# Nanobody substitutions against the tail terminator

The target was the tail terminator protein, or one domain of it.

Target sequence: MIVAPDLTEATRGCIRDGLAELGVPAQPVSTNVPNPRPSSGRFITFEVLGGGKKNQRIARHTVVALVHDKTANEVAAGKVARQVAAVLEAAPDVLEVVTLAGTESVVRSDDPAVTGSCRYQVTVSWTVAYPTT

Starting nanobody (numbered sequentially along the chain): QVQLQESGGGLVQAGGSLRLSCAKSGRDSSIIGMGWFRQAPGKEREFVAAISRVLALANYADSVKGRFTILRDKGMNTAYLQMNSLEPEDTAVYYCAAGQDWPGWESGYDFWGQGTQVTVSS

Backbone model:
């Protein structure tokens, strides 16, 4: 019996701790946009997508992280986005089930509905080996 | 509760090598860094090396750079200190430490092992 692992908390912890190791000031990391949004404008949202299996035990997942900040801080936010990519690429050295990682893109992707705000999208692929029961 | 157990200490001739291990027990995933400190008789405890969990970033005291290497396994359940080109001045009790917050390399460690003796003879 093979049950897909829940990667959400592992991903959140990896982002939070990896950014801390790089000296990035702490900010919310969650699967949903905080409501209300932080007054600082700084937060990270993420989602672990996919699970398309290559065989019974190996699946491909895509991690999408959105790095939010105020537009005035857009250069710093871009750096944080590249740092998030590096942290997610380190997953094979940290998370038991992740065997490979590769950054697909880091791009600016502002939400036009949120004035004064910038947003970067980080997309990283993971190859995940599902544990046996 | 995180507990740390050092091993690998002993007696070695100058110029020799030792590898220390520090096994972390407990199911606390909040540990972000592990480090090694040492204390010689009559001296204050001093920083030796530290390594981070996610990115494996490492930092060393100037006195050991180029001779010692800190390593960790996947997930950092064990940290290692490879000590090469040992000198009598390296003689000390070596302590493993682990921190839940970013430790600042030389401080901020929450958990400590009991220590292992390293003795380097001339």
């Amino acid at each position: 019996m093979i049950v897909a692992p829940d990667l959400t908390e592992a991903t959140r912890g990896c982002i939070r701790d990896g950014l801390a190791e790089l000296g990035v000031p702490a900010q919310p990391v969650s699967t949903n946009v905080p409501n209300p949004r932080p007054s600082s404008g700084r937060f990270i949202t993420f989602e672990v997508l996919g699970g398309g299996k290559k065989n019974q035990r190996i699946a491909r997942h895509t991690v999408v992280a959105l790095v939010h900040d105020k537009t005035a801080n857009e250069v710093a936010a871009g750096k944080v986005a590249r740092q998030v990519a590096a942290v997610l690429e380190a997953a094979p050295d940290v998370l038991e089930v992740v065997t490979l990682a590769g950054t697909e893109s880091v791009v600016r992707s502002d939400d036009p509905a949120v004035t004064g705000s910038c947003r970067y999208q980080v997309t990283v692929s993971w190859t995940v080996a599902y544990p046996t029961t | 509760q995180v507990q740390l157990q050092e091993s690998g200490g002993g007696l070695v001739q100058a110029g020799g090598s030792l590898r220390l291990s520090c096994a972390k027990s407990g199911r606390d995933s909040s540990i972000i860094g592990m480090g090694w400190f040492r204390q010689a008789p009559g001296k204050e405890r001093e920083f030796v090396a530290a390594i981070s969990r996610v990115l494996a970033l490492a930092n060393y005291a100037d006195s050991v750079k180029g001779r010692f290497t800190i390593l960790r396994d996947k997930g950092m359940n064990t940290a290692y200190l490879q000590m090469n080109s040992l000198e009598p001045e390296d003689t000390a009790v070596y302590y493993c430490a682990a921190g839940q917050d970013w430790p600042g390399w030389e401080s901020g460690y929450d958990f400590w092992g009991q220590g292992t003796q390293v003795t380097v003879s001339s």

All structures and binding effects here were computed, and none was measured experimentally.

## Round 1: R53G/L55F/W102A

In the binder's CDR2, R53 formed a salt bridge with target D17, while L55 lay against target L22 and V87. W102 in CDR3 contacted target E21. The variant was strongly disfavored by the calculation and had no reliable docked structure. Losing a charge pair and an aromatic contact together may explain this.

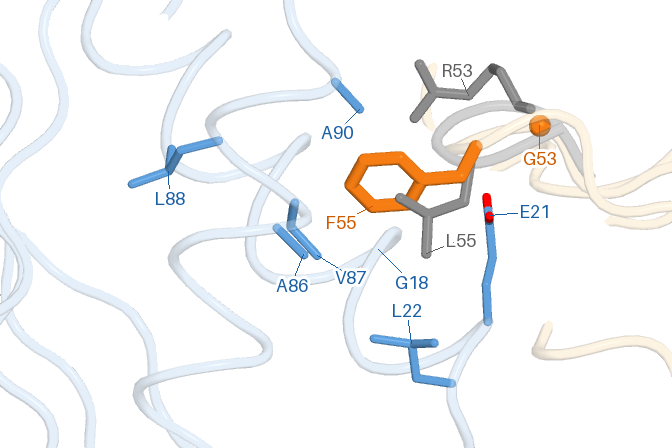
L55F and R53G overlaid on the earlier pose near target E21, L22 and V87, with old side chains gray, new ones orange and target residues blue. These views use one predicted model apiece and draw its polar contacts as dashes; the description keeps to bonds found in a majority of the models.

## Round 2: I32L/A56G/Q100Y

I32 in CDR1 rested on target D17 and E21, A56 grazed E21, and Q100 in CDR3 had no stable contact. Predicted binding improved, and this variant became the current lead. L32 kept only the D17 contact, and G56 and Y100 added none, so the contacts did not explain the gain.

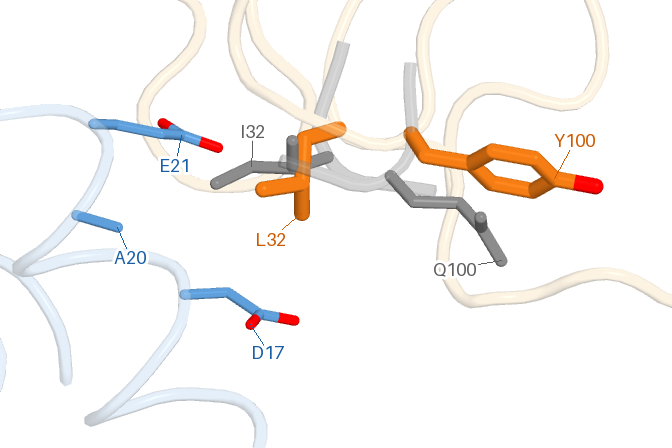
I32L and Q100Y with target D17, A20 and E21.

## Round 3: L32R/V54Y/L55K

L32 touched target D17, V54 nestled among target D17, G18, E21 and V94, and L55 covered target L22 and V87. The variant scored far below the lead. Its placement was uncertain; tyrosine may have crowded valine's site, and lysine put a charge on a nonpolar patch.

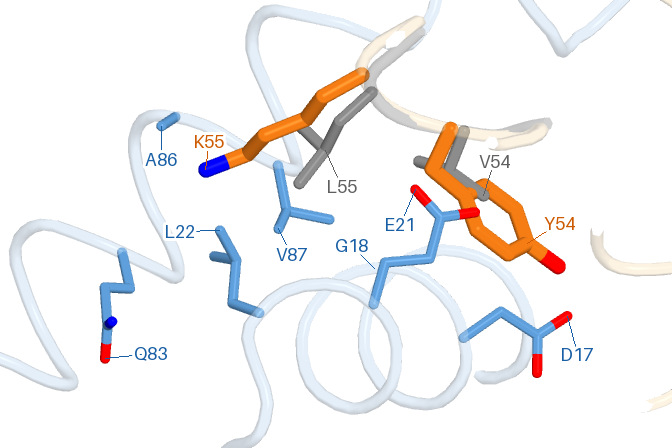
V54Y and L55K overlaid on the earlier pose near target G18, L22 and V87.

## Round 4: A58T/P103R/Y109V

Neither A58 in CDR2 nor P103 and Y109 in CDR3 touched the target consistently. This combination was expected to be a stronger binder and took over as lead. R103 brushed target E21, W102 gained a hydrogen bond to that residue's backbone, and L55 reached target G18. The loops may have settled closer, though no single substitution could be credited.

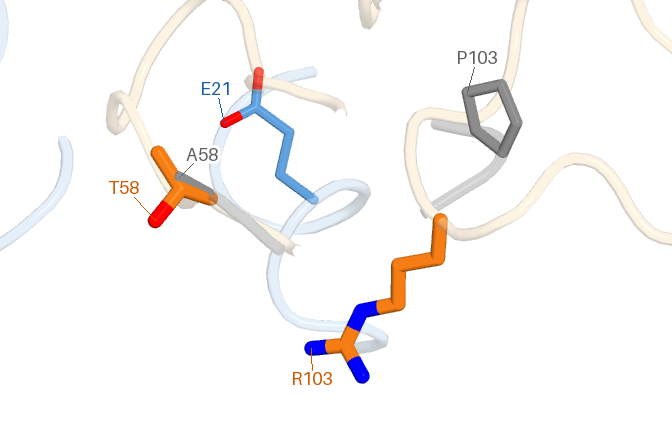
P103R and A58T with target E21, the old binder overlaid on the new pose.

## Round 5: L32Y/V54I/L57I

L32 contacted target D17, V54 sat against the helix carrying it, and L57 in CDR2 leaned on target E21. By the model, the variant was much less likely to bind. I54 additionally reached target C14, but I57 only skimmed E21 and L22. W102 lost its hold on E21, and L55 left target G18. Extra bulk at 32 or 54 may have displaced the neighboring residues.

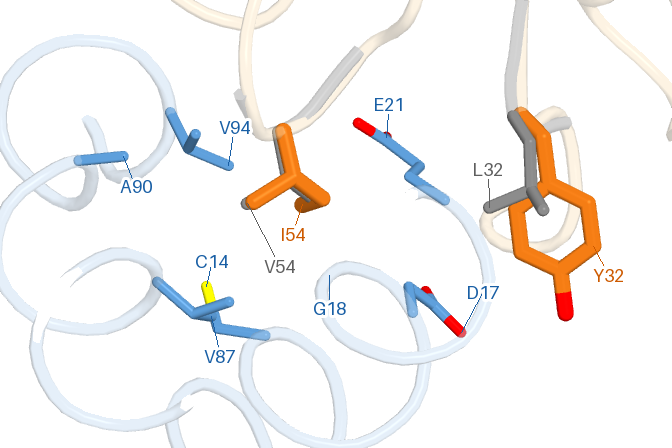
V54I and L32Y with target C14, D17, G18 and E21.

## Round 6: S52T/G56N/L57I

These CDR2 positions all faced target E21: S52 hydrogen-bonded to it, G56 grazed it and L57 packed against it. Predicted binding was sharply reduced. T52 kept the hydrogen bond, but I57 made only glancing contact and W102 lost its bond to the E21 backbone. Both rounds containing L57I showed this pattern, suggesting that isoleucine's branching near the backbone fitted poorly.

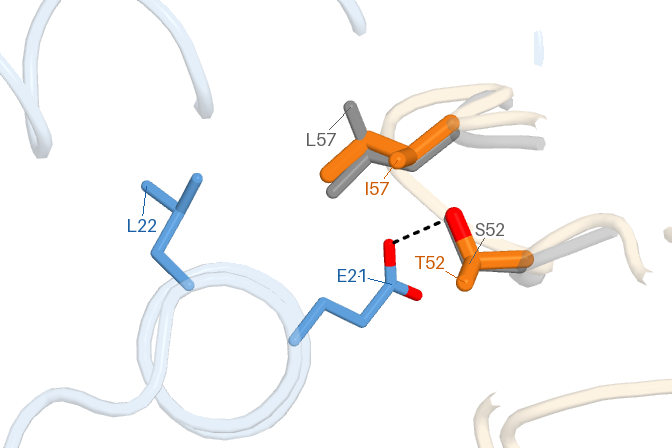
S52T and L57I with target E21 and L22.

## Round 7: S29A/S52A/L55S

S29 in CDR1 lightly touched target D17, S52 hydrogen-bonded to target E21, and L55 covered target G18, L22 and V87. The calculation heavily disfavored the variant. A52 lacked the bonding hydroxyl, and S55 gave up the nonpolar packing while gaining a hydrogen bond to E21. That bond apparently could not offset the losses.

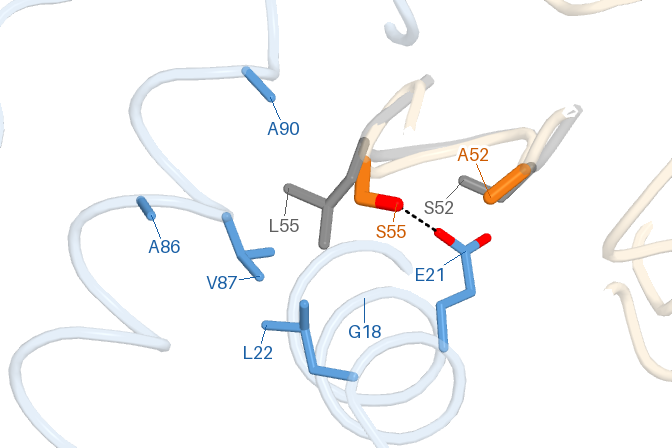
L55S and S52A with target E21, L22 and V87.

## Round 8: L32R/V54S/L57Y

L32 lay on target D17, V54 fitted between target G18 and V94, and L57 flanked target E21. A far weaker binder was expected, and no dependable pose emerged. Arginine could in principle pair with D17, but any benefit was probably outweighed by serine's poorer packing or tyrosine's bulk.

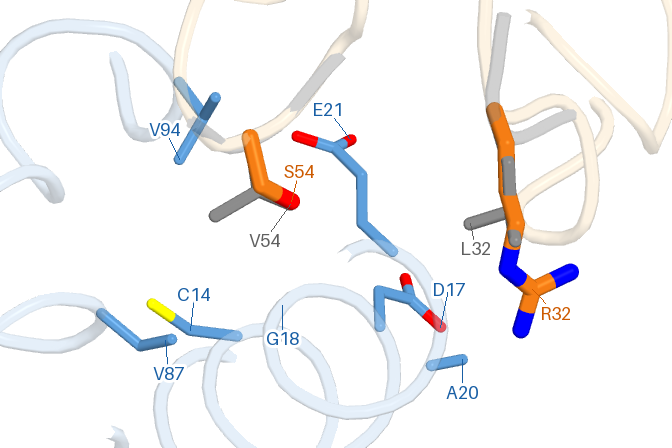
V54S and L32R with target D17, G18, E21 and V94.

## Round 9: S29N/L55M/G56H

S29 and G56 made slight contact with target D17 and E21, respectively, and L55 occupied the patch around target L22 and V87. The variant scored below the lead. M55 kept that patch and added target A86, H56 met target D93, and L32 regained E21. The added contacts left the decline unexplained, although flexible methionine can cost more to immobilize than leucine.

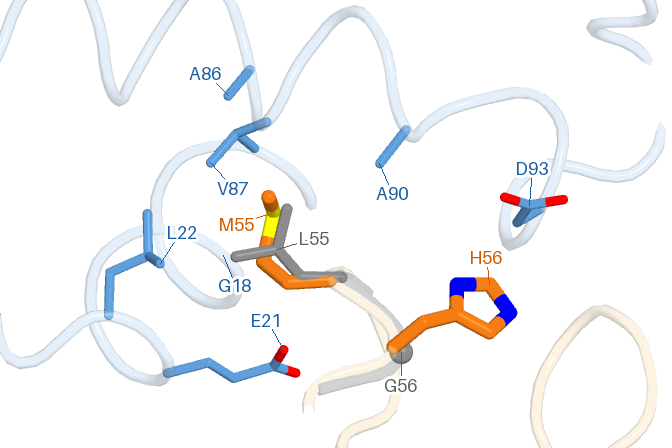
L55M and G56H with target L22, A86, V87 and D93.

## Round 10: L32P/V54T/L55M

L32 touched target D17, while V54 and L55 supplied nonpolar packing around target G18. Predicted binding fell steeply. M55 extended to target A86 and A90, and T54 added a hydrogen bond to E21 but kept its packing only on G18. P32 left D17, and both the R53 salt bridge and the W102 hydrogen bond disappeared. Proline or the polar threonine may have loosened the grip on this helix.

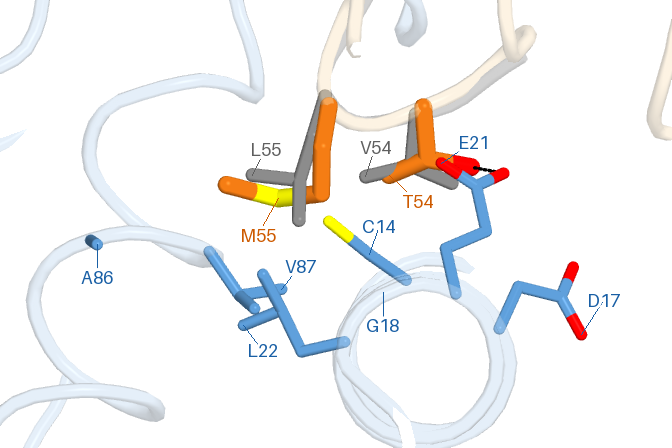
V54T and L55M with target G18, E21, L22 and A86.

## Round 11: L32Y/R53N/L55D

L32 and R53 both engaged target D17, the latter through its charge, and L55 lay on target L22 and V87. The model rated the variant far less likely to bind and could not place it reliably. Asparagine could not form a salt bridge, and aspartate was probably unwelcome on a nonpolar patch beside acidic target E21.

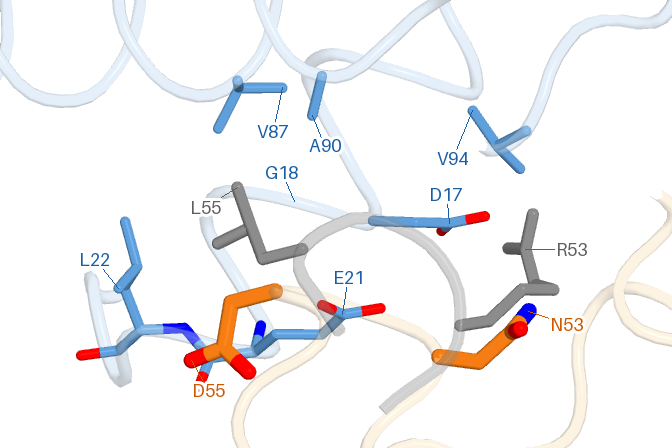
L55D and R53N overlaid on the earlier pose near target D17, E21 and L22.

## Round 12: L32I/R103P/G104N

L32 contacted target D17, R103 brushed target E21, and G104 had no lasting contact. The variant, which restored two starting residues, was disfavored by the calculation. I32 still touched D17, but P103 lost E21 and L55 slipped off target G18. This was consistent with a contribution from R103, without isolating it.

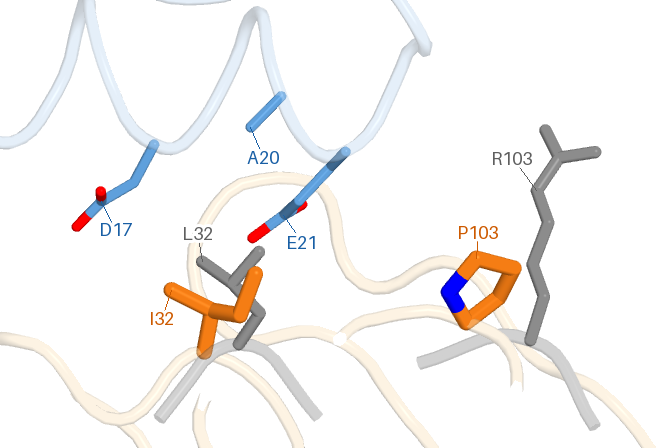
L32I and R103P with target D17, A20 and E21.

## Round 13: L32M/S52G/V54A

L32 rested on target D17, S52 hydrogen-bonded to target E21, and V54 reached from that helix to target V94. The variant scored well below the lead. M32 kept D17, but G52 lost the hydrogen bond and A54 lost target G18 and V94. Binder residues 55–57 gained contacts with E21, while framework K74 and G75 lost hydrogen bonds to the backbone of target E96 and D93. The smaller side chains may have let the binder tilt.

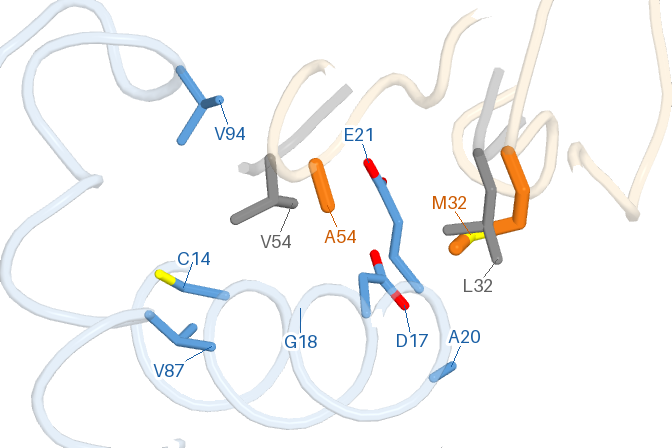
V54A and L32M with target D17, G18, E21 and V94.

## Round 14: S29M/V54Y/L55R

S29 was at the edge of target D17, while V54 and L55 covered target G18, L22, V87 and V94 between them. Much weaker binding was expected, with no trustworthy docking. As in round 3, a large ring at 54 and a charge at 55 probably suited this close, nonpolar fit badly.

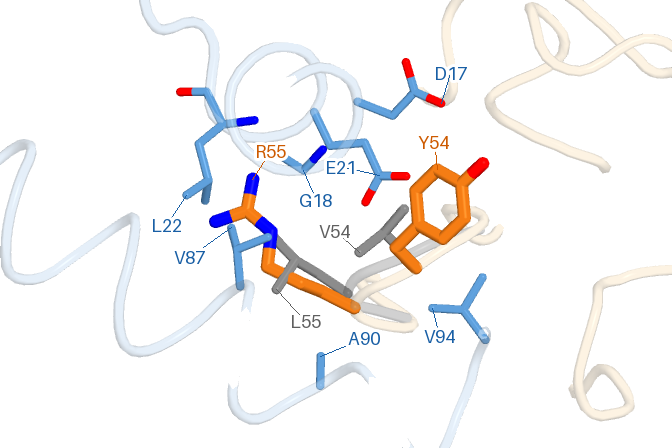
V54Y and L55R overlaid on the earlier pose near target G18, L22 and V94.

## Round 15: S52K/V54H/W102K

S52, V54 and W102 each packed against and hydrogen-bonded to target E21. Predicted binding was greatly reduced, and the pose was unresolved. Although lysines complement glutamate's charge, K52 and H54 may have been too large for their sites, and K102 lacked tryptophan's broad surface.

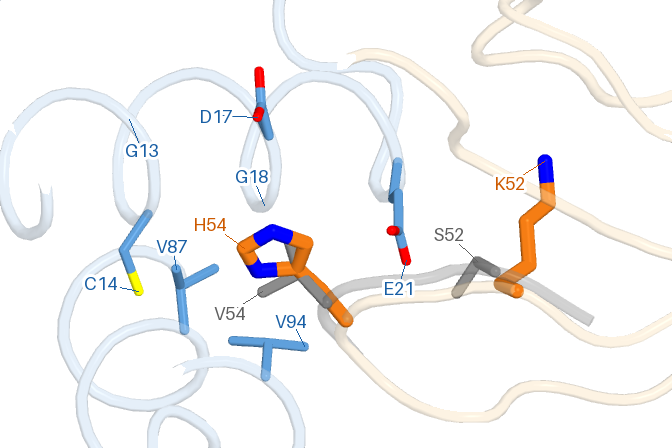
V54H and S52K with target D17, G18 and E21.

## Round 16: W105I/E106R/G108N

W105, E106 and G108 in CDR3 made no persistent target contact. The calculation favored this variant, which became the lead. The new residues also stayed clear of the target, but R103 now packed against target E21, L22 and G23, while W102 lost its hydrogen bond to E21. The substitutions may have reshaped CDR3, and replacing glutamate with arginine may have suited the acidic site.

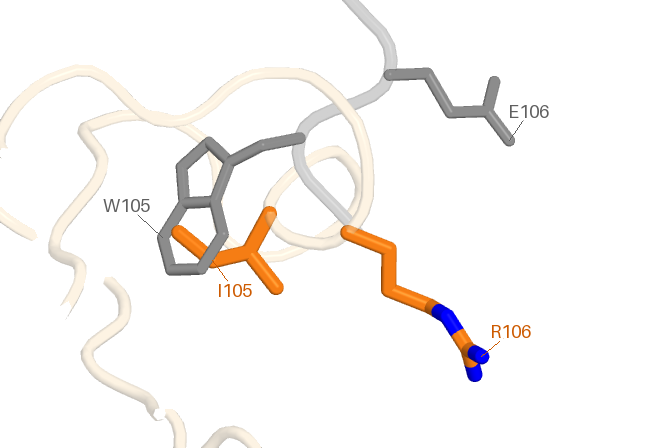
W105I and E106R, with no target residue close enough to be drawn.

## Round 17: S52P/L55V/G56T

S52 bonded to target E21, L55 spanned target G18, L22 and V87, and G56 skimmed E21. The variant scored far below the lead and yielded no credible pose. Proline removed the hydroxyl, valine shortened the nonpolar reach, and proline or threonine may have strained the CDR2 turn.

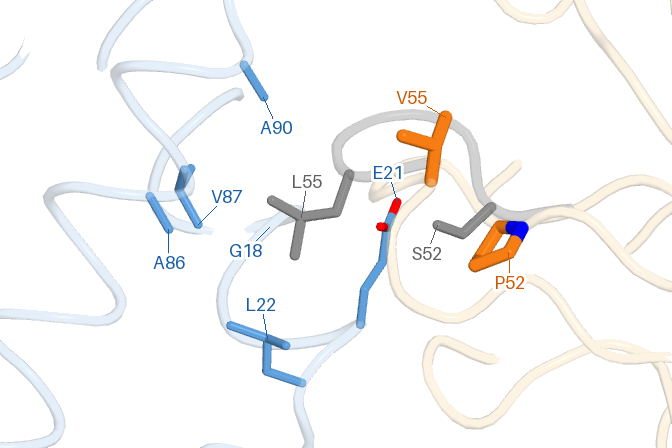
L55V and S52P overlaid on the earlier pose near target E21, L22 and V87.

## Round 18: R53E/V54G/G56L

R53 paired with target D17 and now also touched target V94, V54 packed alongside it, and G56 bordered target E21. By the model, binding became much less likely, and no pose was well supported. Glutamate probably repelled D17, while glycine removed valine's packing altogether.

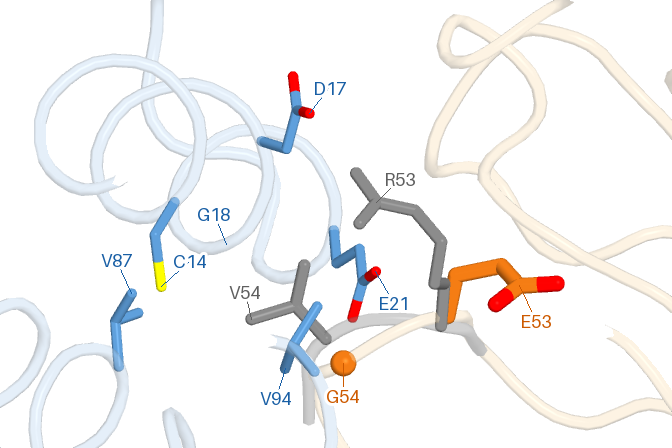
R53E and V54G overlaid on the earlier pose near target D17, G18 and V94.

## Final design

The best design came from round 16 and carried I32L/A56G/A58T/Q100Y/P103R/W105I/E106R/G108N/Y109V. It scored far above the starting nanobody, with a confidently predicted interface.

Final sequence: QVQLQESGGGLVQAGGSLRLSCAKSGRDSSILGMGWFRQAPGKEREFVAAISRVLGLTNYADSVKGRFTILRDKGMNTAYLQMNSLEPEDTAVYYCAAGYDWRGIRSNVDFWGQGTQVTVSS

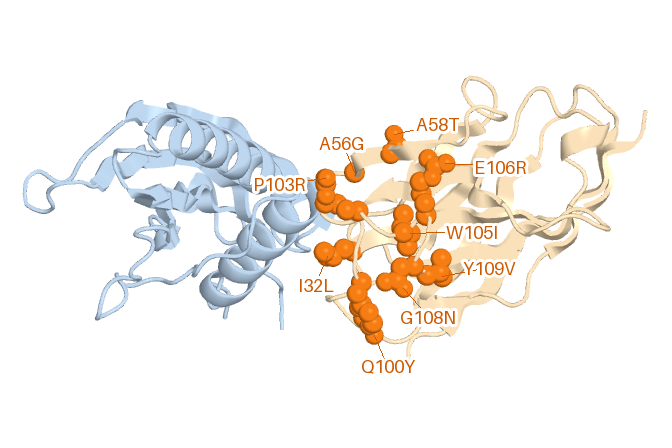
The final complex, with the target pale blue, the binder pale orange and side chains that differ from the start as orange spheres.

## What the target wants from a binder

The predictions favored a CDR2 wrapped around target E21: a small hydroxyl at binder position 52, arginine at 53 to pair with target D17, compact valine at 54 between target G18 and V94, and leucine at 55 on target L22 and V87. The backbone of binder residues 53–55 also hydrogen-bonded to E21. The favored flanking residues were L32, G56, L57, W102 and R103. Framework K74 and G75 provided a second anchor, hydrogen-bonding to the target backbone between P92 and V98.

Every variant altering 52–55 was disfavored, though substitutions always came in groups, so individual effects remained inferences. The predictions argued against extra bulk or lost packing at 54, charged or polar residues at 55, and removal of the charge at 53. Gains came from the periphery, mostly CDR3, and extra contacts alone did not ensure better predicted binding.